Designing a minibinder against a bacterial HTH cro/C1-type domain-containing protein

How does a binder cover a surface where oily side chains lie next to charged ones? It has to shield the nonpolar groups from water while leaving the charges solvated or paired. This is the problem posed by a site on a bacterial HTH cro/C1-type domain-containing protein.

Target sequence: MARKKKIDKEMGFRLKKARTDQKLTYEELAEKSGVSSRYIKEIENHGNVPSIEKLGQLIRALHISADPFFYPVAPADNLDYKRLLVYLSQCTEEQITTILAIVEAYLRTYKHPKE

Starting minibinder, 94 residues: GDADRAAEREFYRQQPRIDRIARRATRQAIREGLVSPAKRRRARRIIRLRAARFYYYFYRYYYRYAGGEEYQPDGNDAGLVDLFLEQSIAEINA

Here is the predicted structure of the unmutated complex.
């Protein structure tokens, strides 16, 4: 069954948590977002992938940040990545500015691997 | 692999739409007094980047999890204009 092949539970869970934290029924979120309650249920409970427009309507209606969708598949099993996030969270504003400049300089000169 | 390449193709096809969204959101922000006209270029850059990031990760997500069909937009950008405007205001005015 196509719905179960690559079901991602993370997006549905995020939407369900945001909705229930605000104590909204499916029908109330549908009214606020303009997305049908049936469509919302399919995303939350069956892992259906919404259109970008519908996802945007839901995010806006729930007043949640769109930023978590920048990294929907974080390299969570990459230990260097996890350590980097911890280090950055501990930096002062001055340290962040310096680190950003270093990263930008590196990326400006980095040549992408060819395949 | 194949899913990543399909997502990349769709992302580049949608660049004119992303540009239009950023321009609309910037004009609206200035019209509504949320952003000074002096910050127009900053606003457009920040909104454009946020929209592009959202589209980029959405297409990678879509082609990874929705199966092999080409993505079909529903064409109604108004909600996305409002979303990217609203979520960019603090950064624009920081």
């Amino acid at each position: 069954m196509a719905r179960k092949k690559k079901i991602d539970k993370e997006m549905g869970f995020r939407l369900k948590k945001a909705r229930t934290d605000q104590k909204l029924t499916y029908e109330e979120l549908a009214e606020k977002s303009g997305v049908s309650s049936r469509y919302i249920k399919e995303i939350e409970n069956h892992g259906n992938v919404p259109s970008i427009e519908k996802l945007g309507q839901l995010i806006r209606a729930l007043h949640i940040s769109a930023d978590p969708f920048f990294y929907p598949v974080a390299p969570a099993d990459n230990l260097d990545y996890k350590r980097l996030l911890v280090y950055l969270s501990q930096c002062t504003e001055e340290q962040i500015t310096t680190i950003l400049a270093i990263v930008e300089a590196y990326l400006r000169t980095y040549k992408h691997p060819k395949e | 692999g194949d899913a990543d390449r399909a997502a990349e193709r769709e992302f580049y096809r949608q660049q004119p739409r992303i540009d239009r969204i950023a321009r609309r959101a910037t004009r609206q922000a200035i019209r509504e007094g949320l952003v000074s006209p002096a910050k127009r270029r900053r606003a457009r850059r920040i909104i454009r980047l946020r929209a592009a990031r959202f589209y980029y990760y959405f297409y990678r997500y879509y082609y990874r999890y929705a199966g092999g069909e080409e993505y079909q937009p529903d064409g109604n950008d108004a909600g996305l204009v409002d979303l990217f405007l609203e979520q960019s205001i603090a950064e624009i005015n920081a």

All structures and outcomes here are model predictions, and none comes from an experiment. Each design is compared with the parent, the best design so far, and its mutations are carried forward only if it becomes the new parent.

1. What does I89->T, in the binder's third helix, do? The design ranks about the same, so the parent stays. Neither isoleucine nor the smaller, more polar threonine keeps steady contact with the target. Elsewhere, binder R50 loses its salt bridge to target D67 and binder Q87 loses some contact with target S65 and A66, at no evident cost.

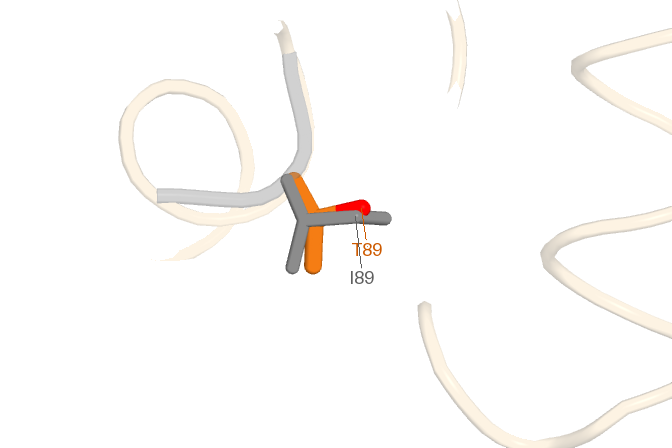
I89->T, with the old side chain gray and the new one orange; target residues, blue in close-ups, are too distant to appear here. Only one of the repeated predictions is pictured each time, with dashes for its possible hydrogen bonds; the description keeps to bonds found in a majority of the models.

2. How does R17->A + F58->H, in the first and second helices, fare? It ranks far worse. In the parent, R17 forms a salt bridge with target E53, and F58 lies against target V49, P50, S51 and I52. The variant cannot be placed reliably on the target. Alanine removes a charge and histidine is a smaller, more polar ring, so either could be responsible.

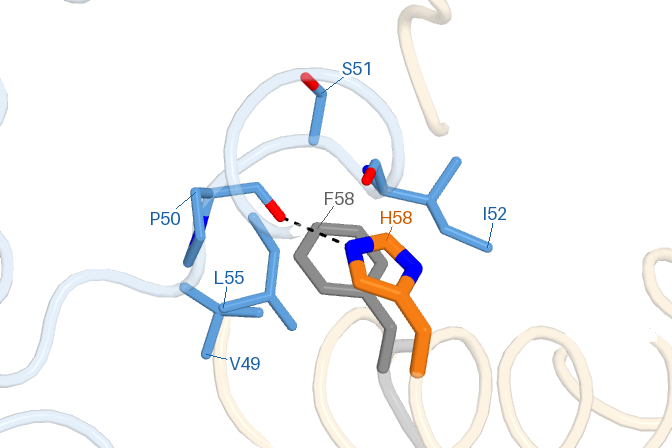
F58->H beside target V49, P50, S51, I52 and L55.

3. What follows from Q87->R in the third helix? Predicted affinity is lower. The parent's glutamine rests on target S65 and A66 and hydrogen-bonds to the backbone of I64 and A66. The new complex is uncertain, but a long, charged arginine probably fits poorly where a neutral amide meets the main chain.

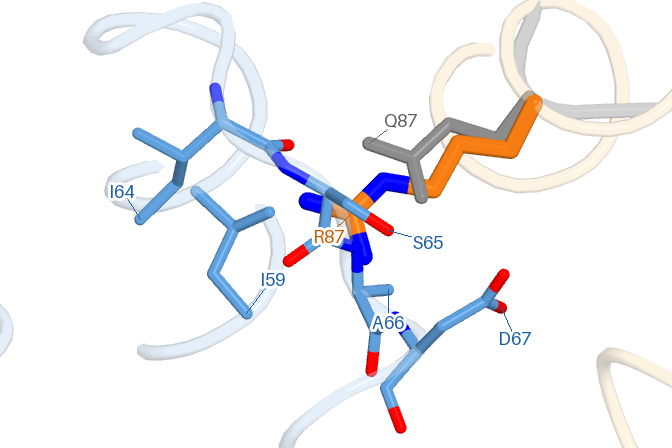
Q87->R near target I64, S65, A66 and D67.

4. And Y65->K, at the end of the second helix? This design is predicted to bind more weakly. Tyrosine lies against target K6 and D8, whereas the lysine variant has no dependable binding geometry. Lysine might in principle pair with D8, but it gives up the broad ring and may be repelled by K6.

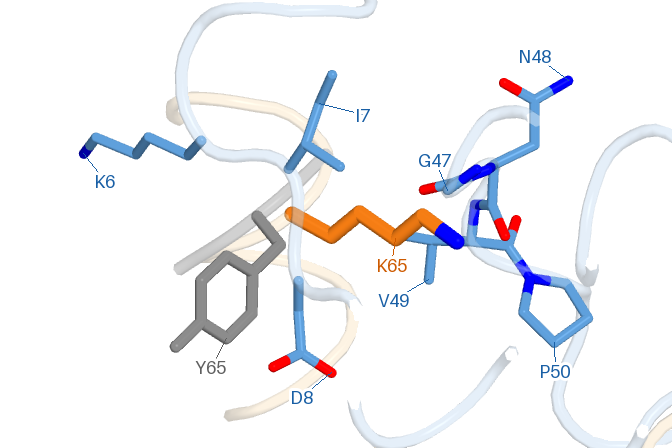
Y65->K with nearby target residues, including K6, I7, D8 and V49.

5. Does E86->L, in the third helix, change the ranking? Yes, the design ranks worse. The glutamate both touches target R60 and forms a salt bridge with it. Leucine cannot pair with that charge, a likely reason for the decline, although the variant's placement is too uncertain to inspect.

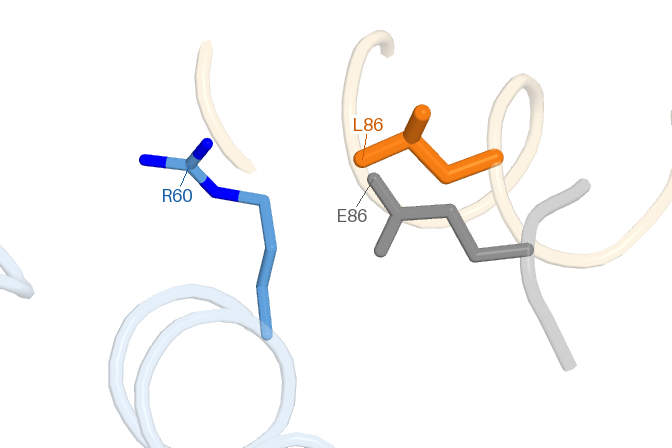
E86->L next to target R60.

6. What happens with R50->K + F58->Q, both in the second helix? Predicted affinity is far lower, and no trustworthy complex emerges. The parent's R50 pairs with target D67, while F58 covers the target stretch from V49 to I52. Lysine keeps the charge, whereas glutamine replaces a nonpolar ring with an amide. The latter is the bigger chemical change, but this pair does not separate their effects.

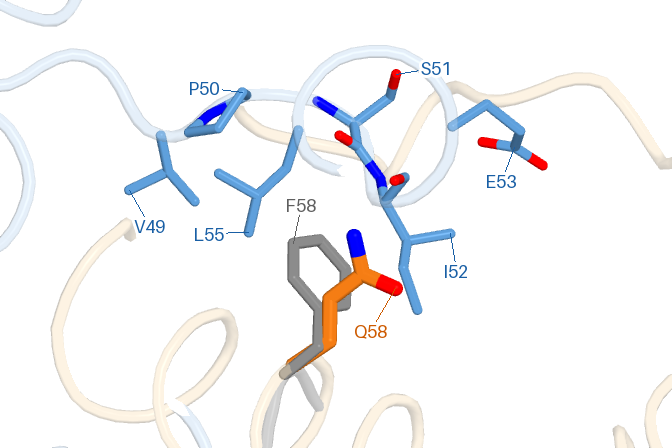
F58->Q among target V49, P50, S51, I52 and L55.

7. Where does Y61->Q + L83->Q, in the second and third helices, land? It ranks far worse. Binder Y61 originally contacts target M11 and V49, and binder L83 contacts target I59 and R60. Polar amides presumably cover these largely nonpolar spots poorly, though the variant's position is unresolved and neither mutation can be singled out.

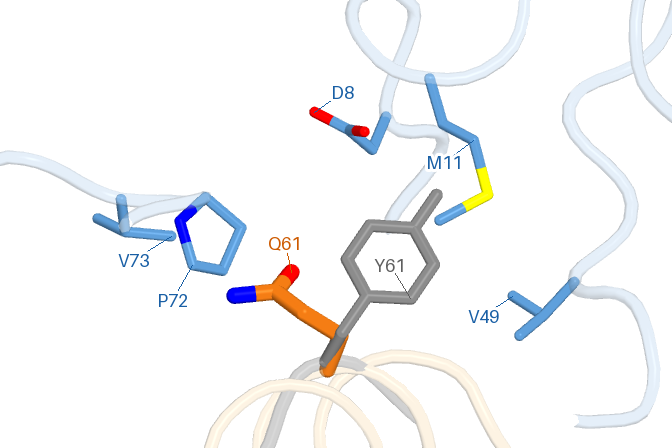
Y61->Q with target D8, M11, V49, P72 and V73.

8. What comes of Y71->W, in the binder loop after the second helix? The design is predicted to bind much more weakly. This tyrosine sits on target S51 and hydrogen-bonds to target E53 and the backbone of I52. With tryptophan, no reliable arrangement is found. It is bulkier and lacks the hydroxyl, suggesting that an aromatic ring alone is insufficient here.

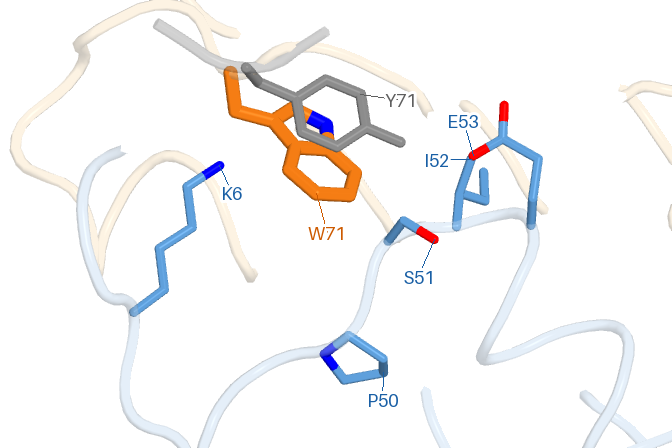
Binder Y71->W near target P50, S51, I52 and E53.

9. How about Y71->D + L85->Y, in that loop and the third helix? The pair ranks worse, with its docking left in doubt. Aspartate lacks the reach and ring that tyrosine presents to target S51 and I52, and it may repel target E53. Binder L85 has no steady target contact in the parent, but its replacement could still contribute.

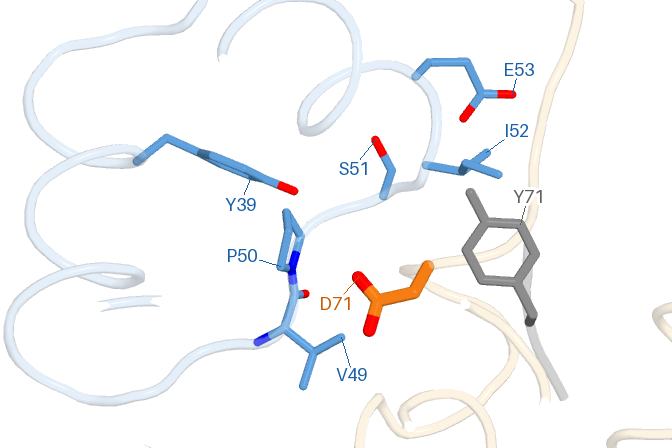
Binder Y71->D with target residues including Y39, S51, I52 and E53.

10. What is the effect of Y59->F + I89->T, in the second and third helices? The design ranks better and becomes the parent. Neither position steadily touches the target before or after. Binder F58 gains contact with target L55, while binder A66 leaves target V49 and the salt bridges of binder R17 and R50 disappear. Since I89->T alone makes little difference, removing the hydroxyl at position 59 is the likelier cause, but the contacts do not clearly explain the gain.

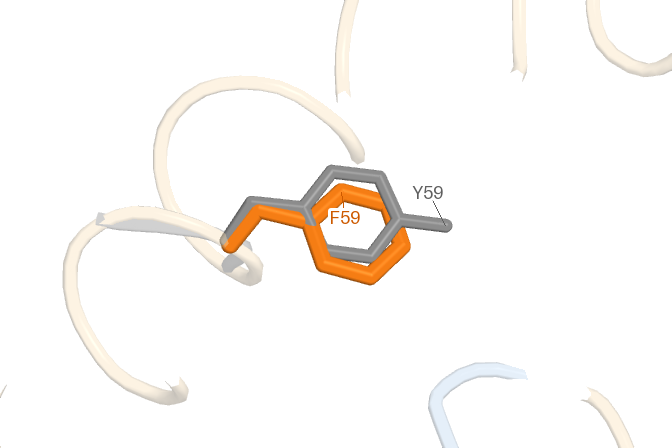
Y59->F, with no target residue near enough to be drawn.

11. How does F58->V + L80->E, in the same two helices, compare? Its predicted affinity is much lower. In the parent, F58 nestles among target V49, S51, I52, L55 and F70, and L80 touches target I52 and E53. The variant yields no credible placement. Valine may be too short to fill the ring's space, and glutamate may suffer beside oily I52 and acidic E53.

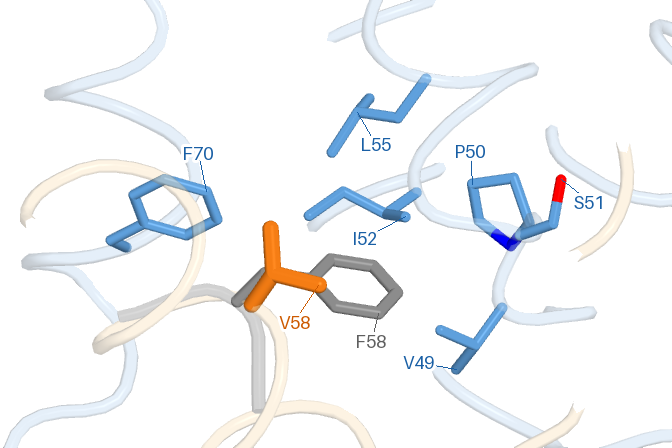
F58->V among target V49, S51, I52, L55 and F70.

12. What does Y55->F do in the second helix? This design is predicted to bind more tightly and is carried forward. Both rings lie against target I52, so dropping the hydroxyl plausibly makes a better match to that hydrocarbon side chain. Other shifts accompany it: binder F59 reaches I52 and the salt bridges of binder R17 and R50 return, while binder R53 and D74 lose hydrogen bonds and binder F58 leaves target V49.

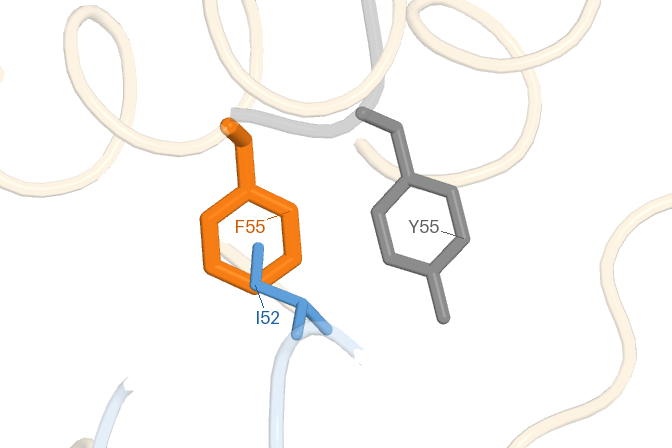
Y55->F beside target I52.

13. And F55->Y + E86->D, in the second and third helices? It ranks worse. Tyrosine still touches target I52, but it reverses the preceding favorable mutation. Aspartate keeps the salt bridge to target R60 yet, being shorter, no longer lies along that side chain. The restored hydroxyl could explain the decline, so the cost of aspartate remains unknown.

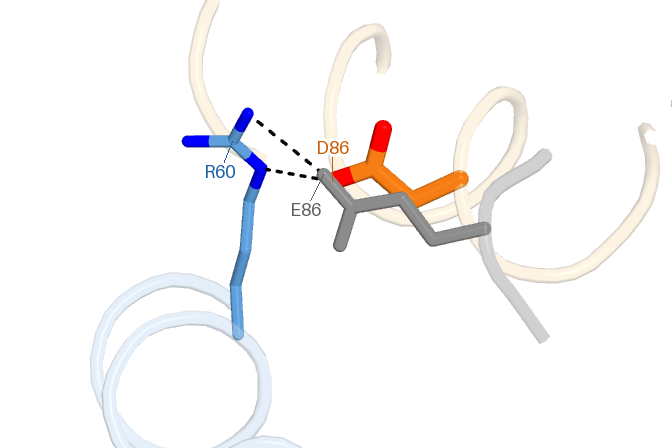
E86->D next to target R60.

14. What results from R53->E + L80->M, also in those helices? Predicted affinity is lower. Binder R53 forms a salt bridge with target D67 in the parent, whereas its glutamate replacement has no steady partner, and binder R50 loses D67 too. Methionine keeps leucine's contact with target I52 and adds target E53. Reversing a charge near an acidic residue is a plausible cause, though it is not tested alone.

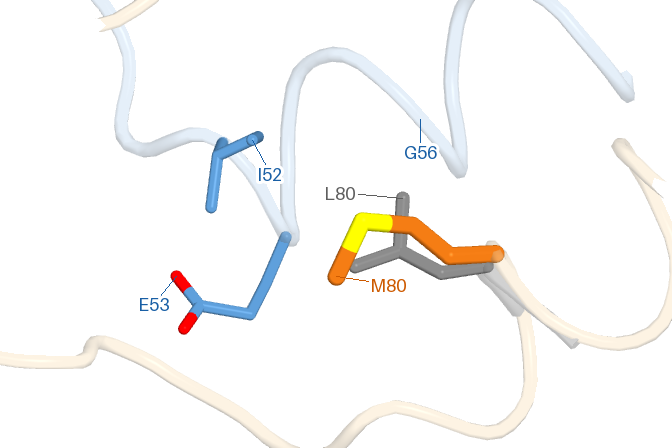
L80->M with target I52, E53 and G56.

15. Does E8->Q, in the first helix, make a difference? The ranking is essentially unchanged, and the parent is kept. Neither the acid nor the neutral amide holds a steady target contact, so this charge seems to matter little.

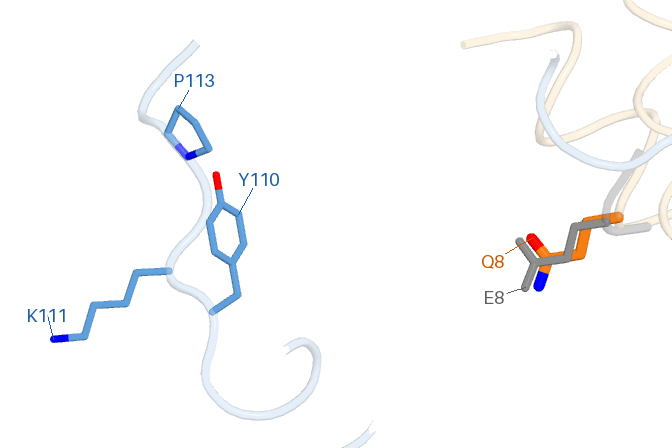
Binder E8->Q with target Y110, K111 and P113.

16. What about E8->L at the same position? Predicted affinity is again about the same, and the mutation is not kept. A nonpolar side chain finds no lasting partner either. Both designs at this position lose the contact between binder F59 and target I52, which suggests that it is dispensable.

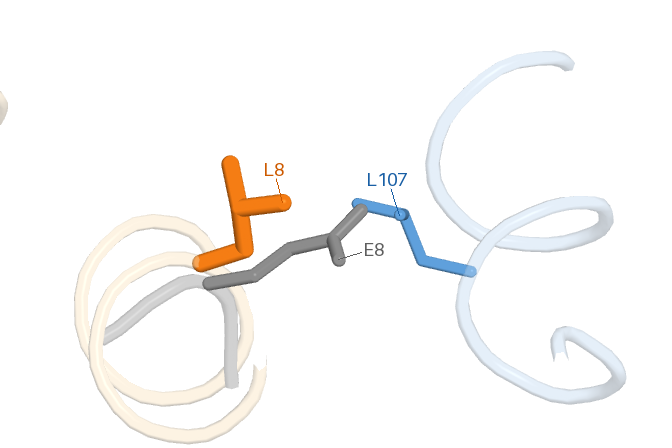
Binder E8->L with target L107.

17. How does Y61->L + D74->R, in the second helix and the following loop, turn out? It ranks far worse. Y61 spans target D8, M11, V49 and F70 and hydrogen-bonds to D8, while leucine reaches only M11. D74 touches target S51 and K54 and makes a backbone hydrogen bond to target E53, while arginine retains only S51, perhaps repelled by K54. Both positions lose contacts, so both may share the cost.

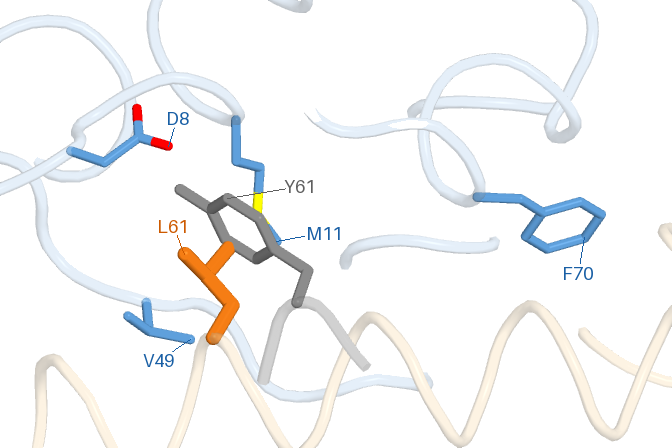
Y61->L among target D8, M11, V49 and F70.

18. What does F55->E bring to the second helix? The design is predicted to bind far more weakly. Glutamate still touches target I52, but binder F59 and Y71 no longer pack against that residue, and binder D74 sits close to the like charge of target E53. Holding a carboxylate against isoleucine probably strips away water without compensation. This fits the order at position 55: phenylalanine, then the more polar tyrosine, then charged glutamate.

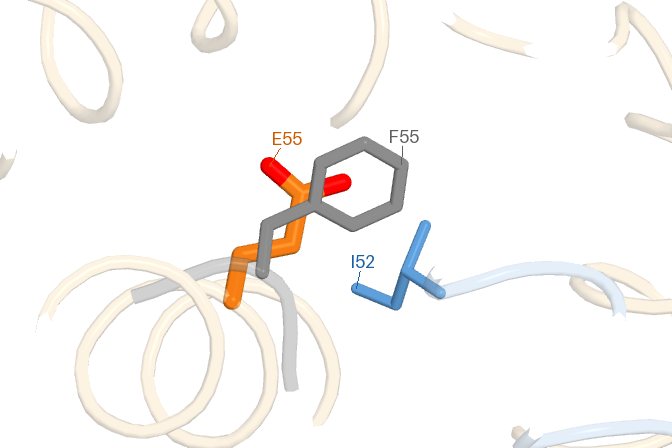
F55->E beside target I52.

19. Where does E69->Q + G79->A, in the loop and the third helix, rank? It ranks better and becomes the parent. Binder position 69 has no steady target contact in either form. Glycine only grazes target R60, whereas alanine rests against target Q57, and binder F59 loses its contact with target I52. The added methyl may improve packing and steady the helix, but removing the loop's charge could also help.

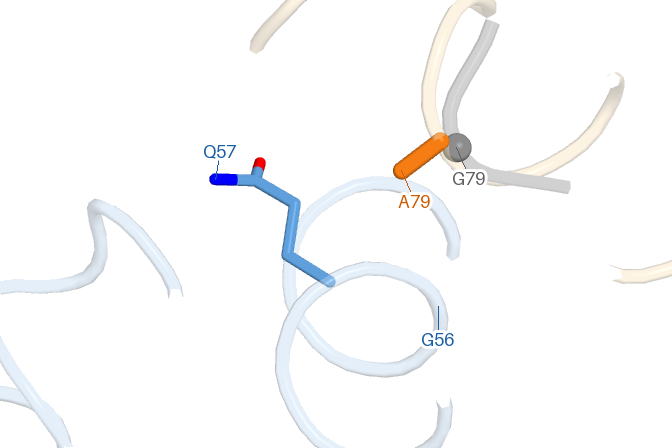
G79->A near target G56 and Q57.

The best design overall is design 19, which carries Y55->F + Y59->F + E69->Q + G79->A + I89->T. It ranks far better than the start, and its interface is predicted with confidence.

Final sequence: GDADRAAEREFYRQQPRIDRIARRATRQAIREGLVSPAKRRRARRIIRLRAARFFYYFFRYYYRYAGGQEYQPDGNDAALVDLFLEQSTAEINA

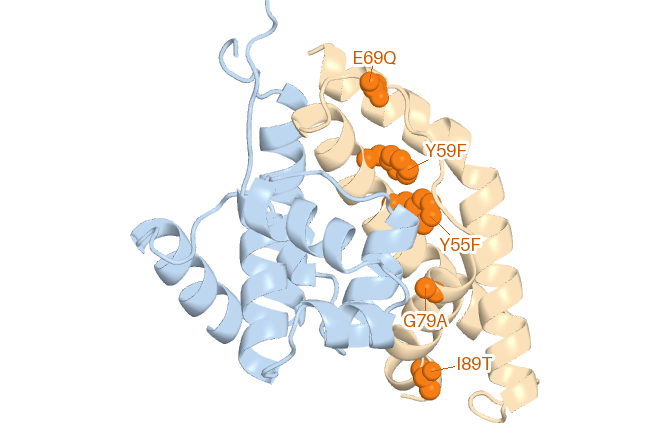
The whole final complex, with the target pale blue, the binder pale orange and the side chains that differ from the start as orange spheres.

What, then, does this target want? The predictions favor an aromatic face on the binder's second helix. Binder F54 and F58 cover target I52, L55 and F70, although F54 is never varied. Position 55 does best with phenylalanine against target I52, while binder Y61 and Y65 extend the face toward target M11, V49, K6 and D8. From the third helix, L80 and L83 add nonpolar contact with target I52 and I59, and a small alanine at 79 fits against target Q57.

Around this core, the predictions favor well-matched polar groups: binder Y71 hydrogen-bonding to target I52 and E53, binder Q87 meeting the backbone of target I64, and the binder acids D82 and E86 pairing with target R60. They disfavor a negative charge at binder position 55, lysine at 65, tryptophan at 71, leucine at 86 and arginine at 87. Smaller or more polar residues at 58 and 61 also look best avoided, though that evidence comes only from paired mutations.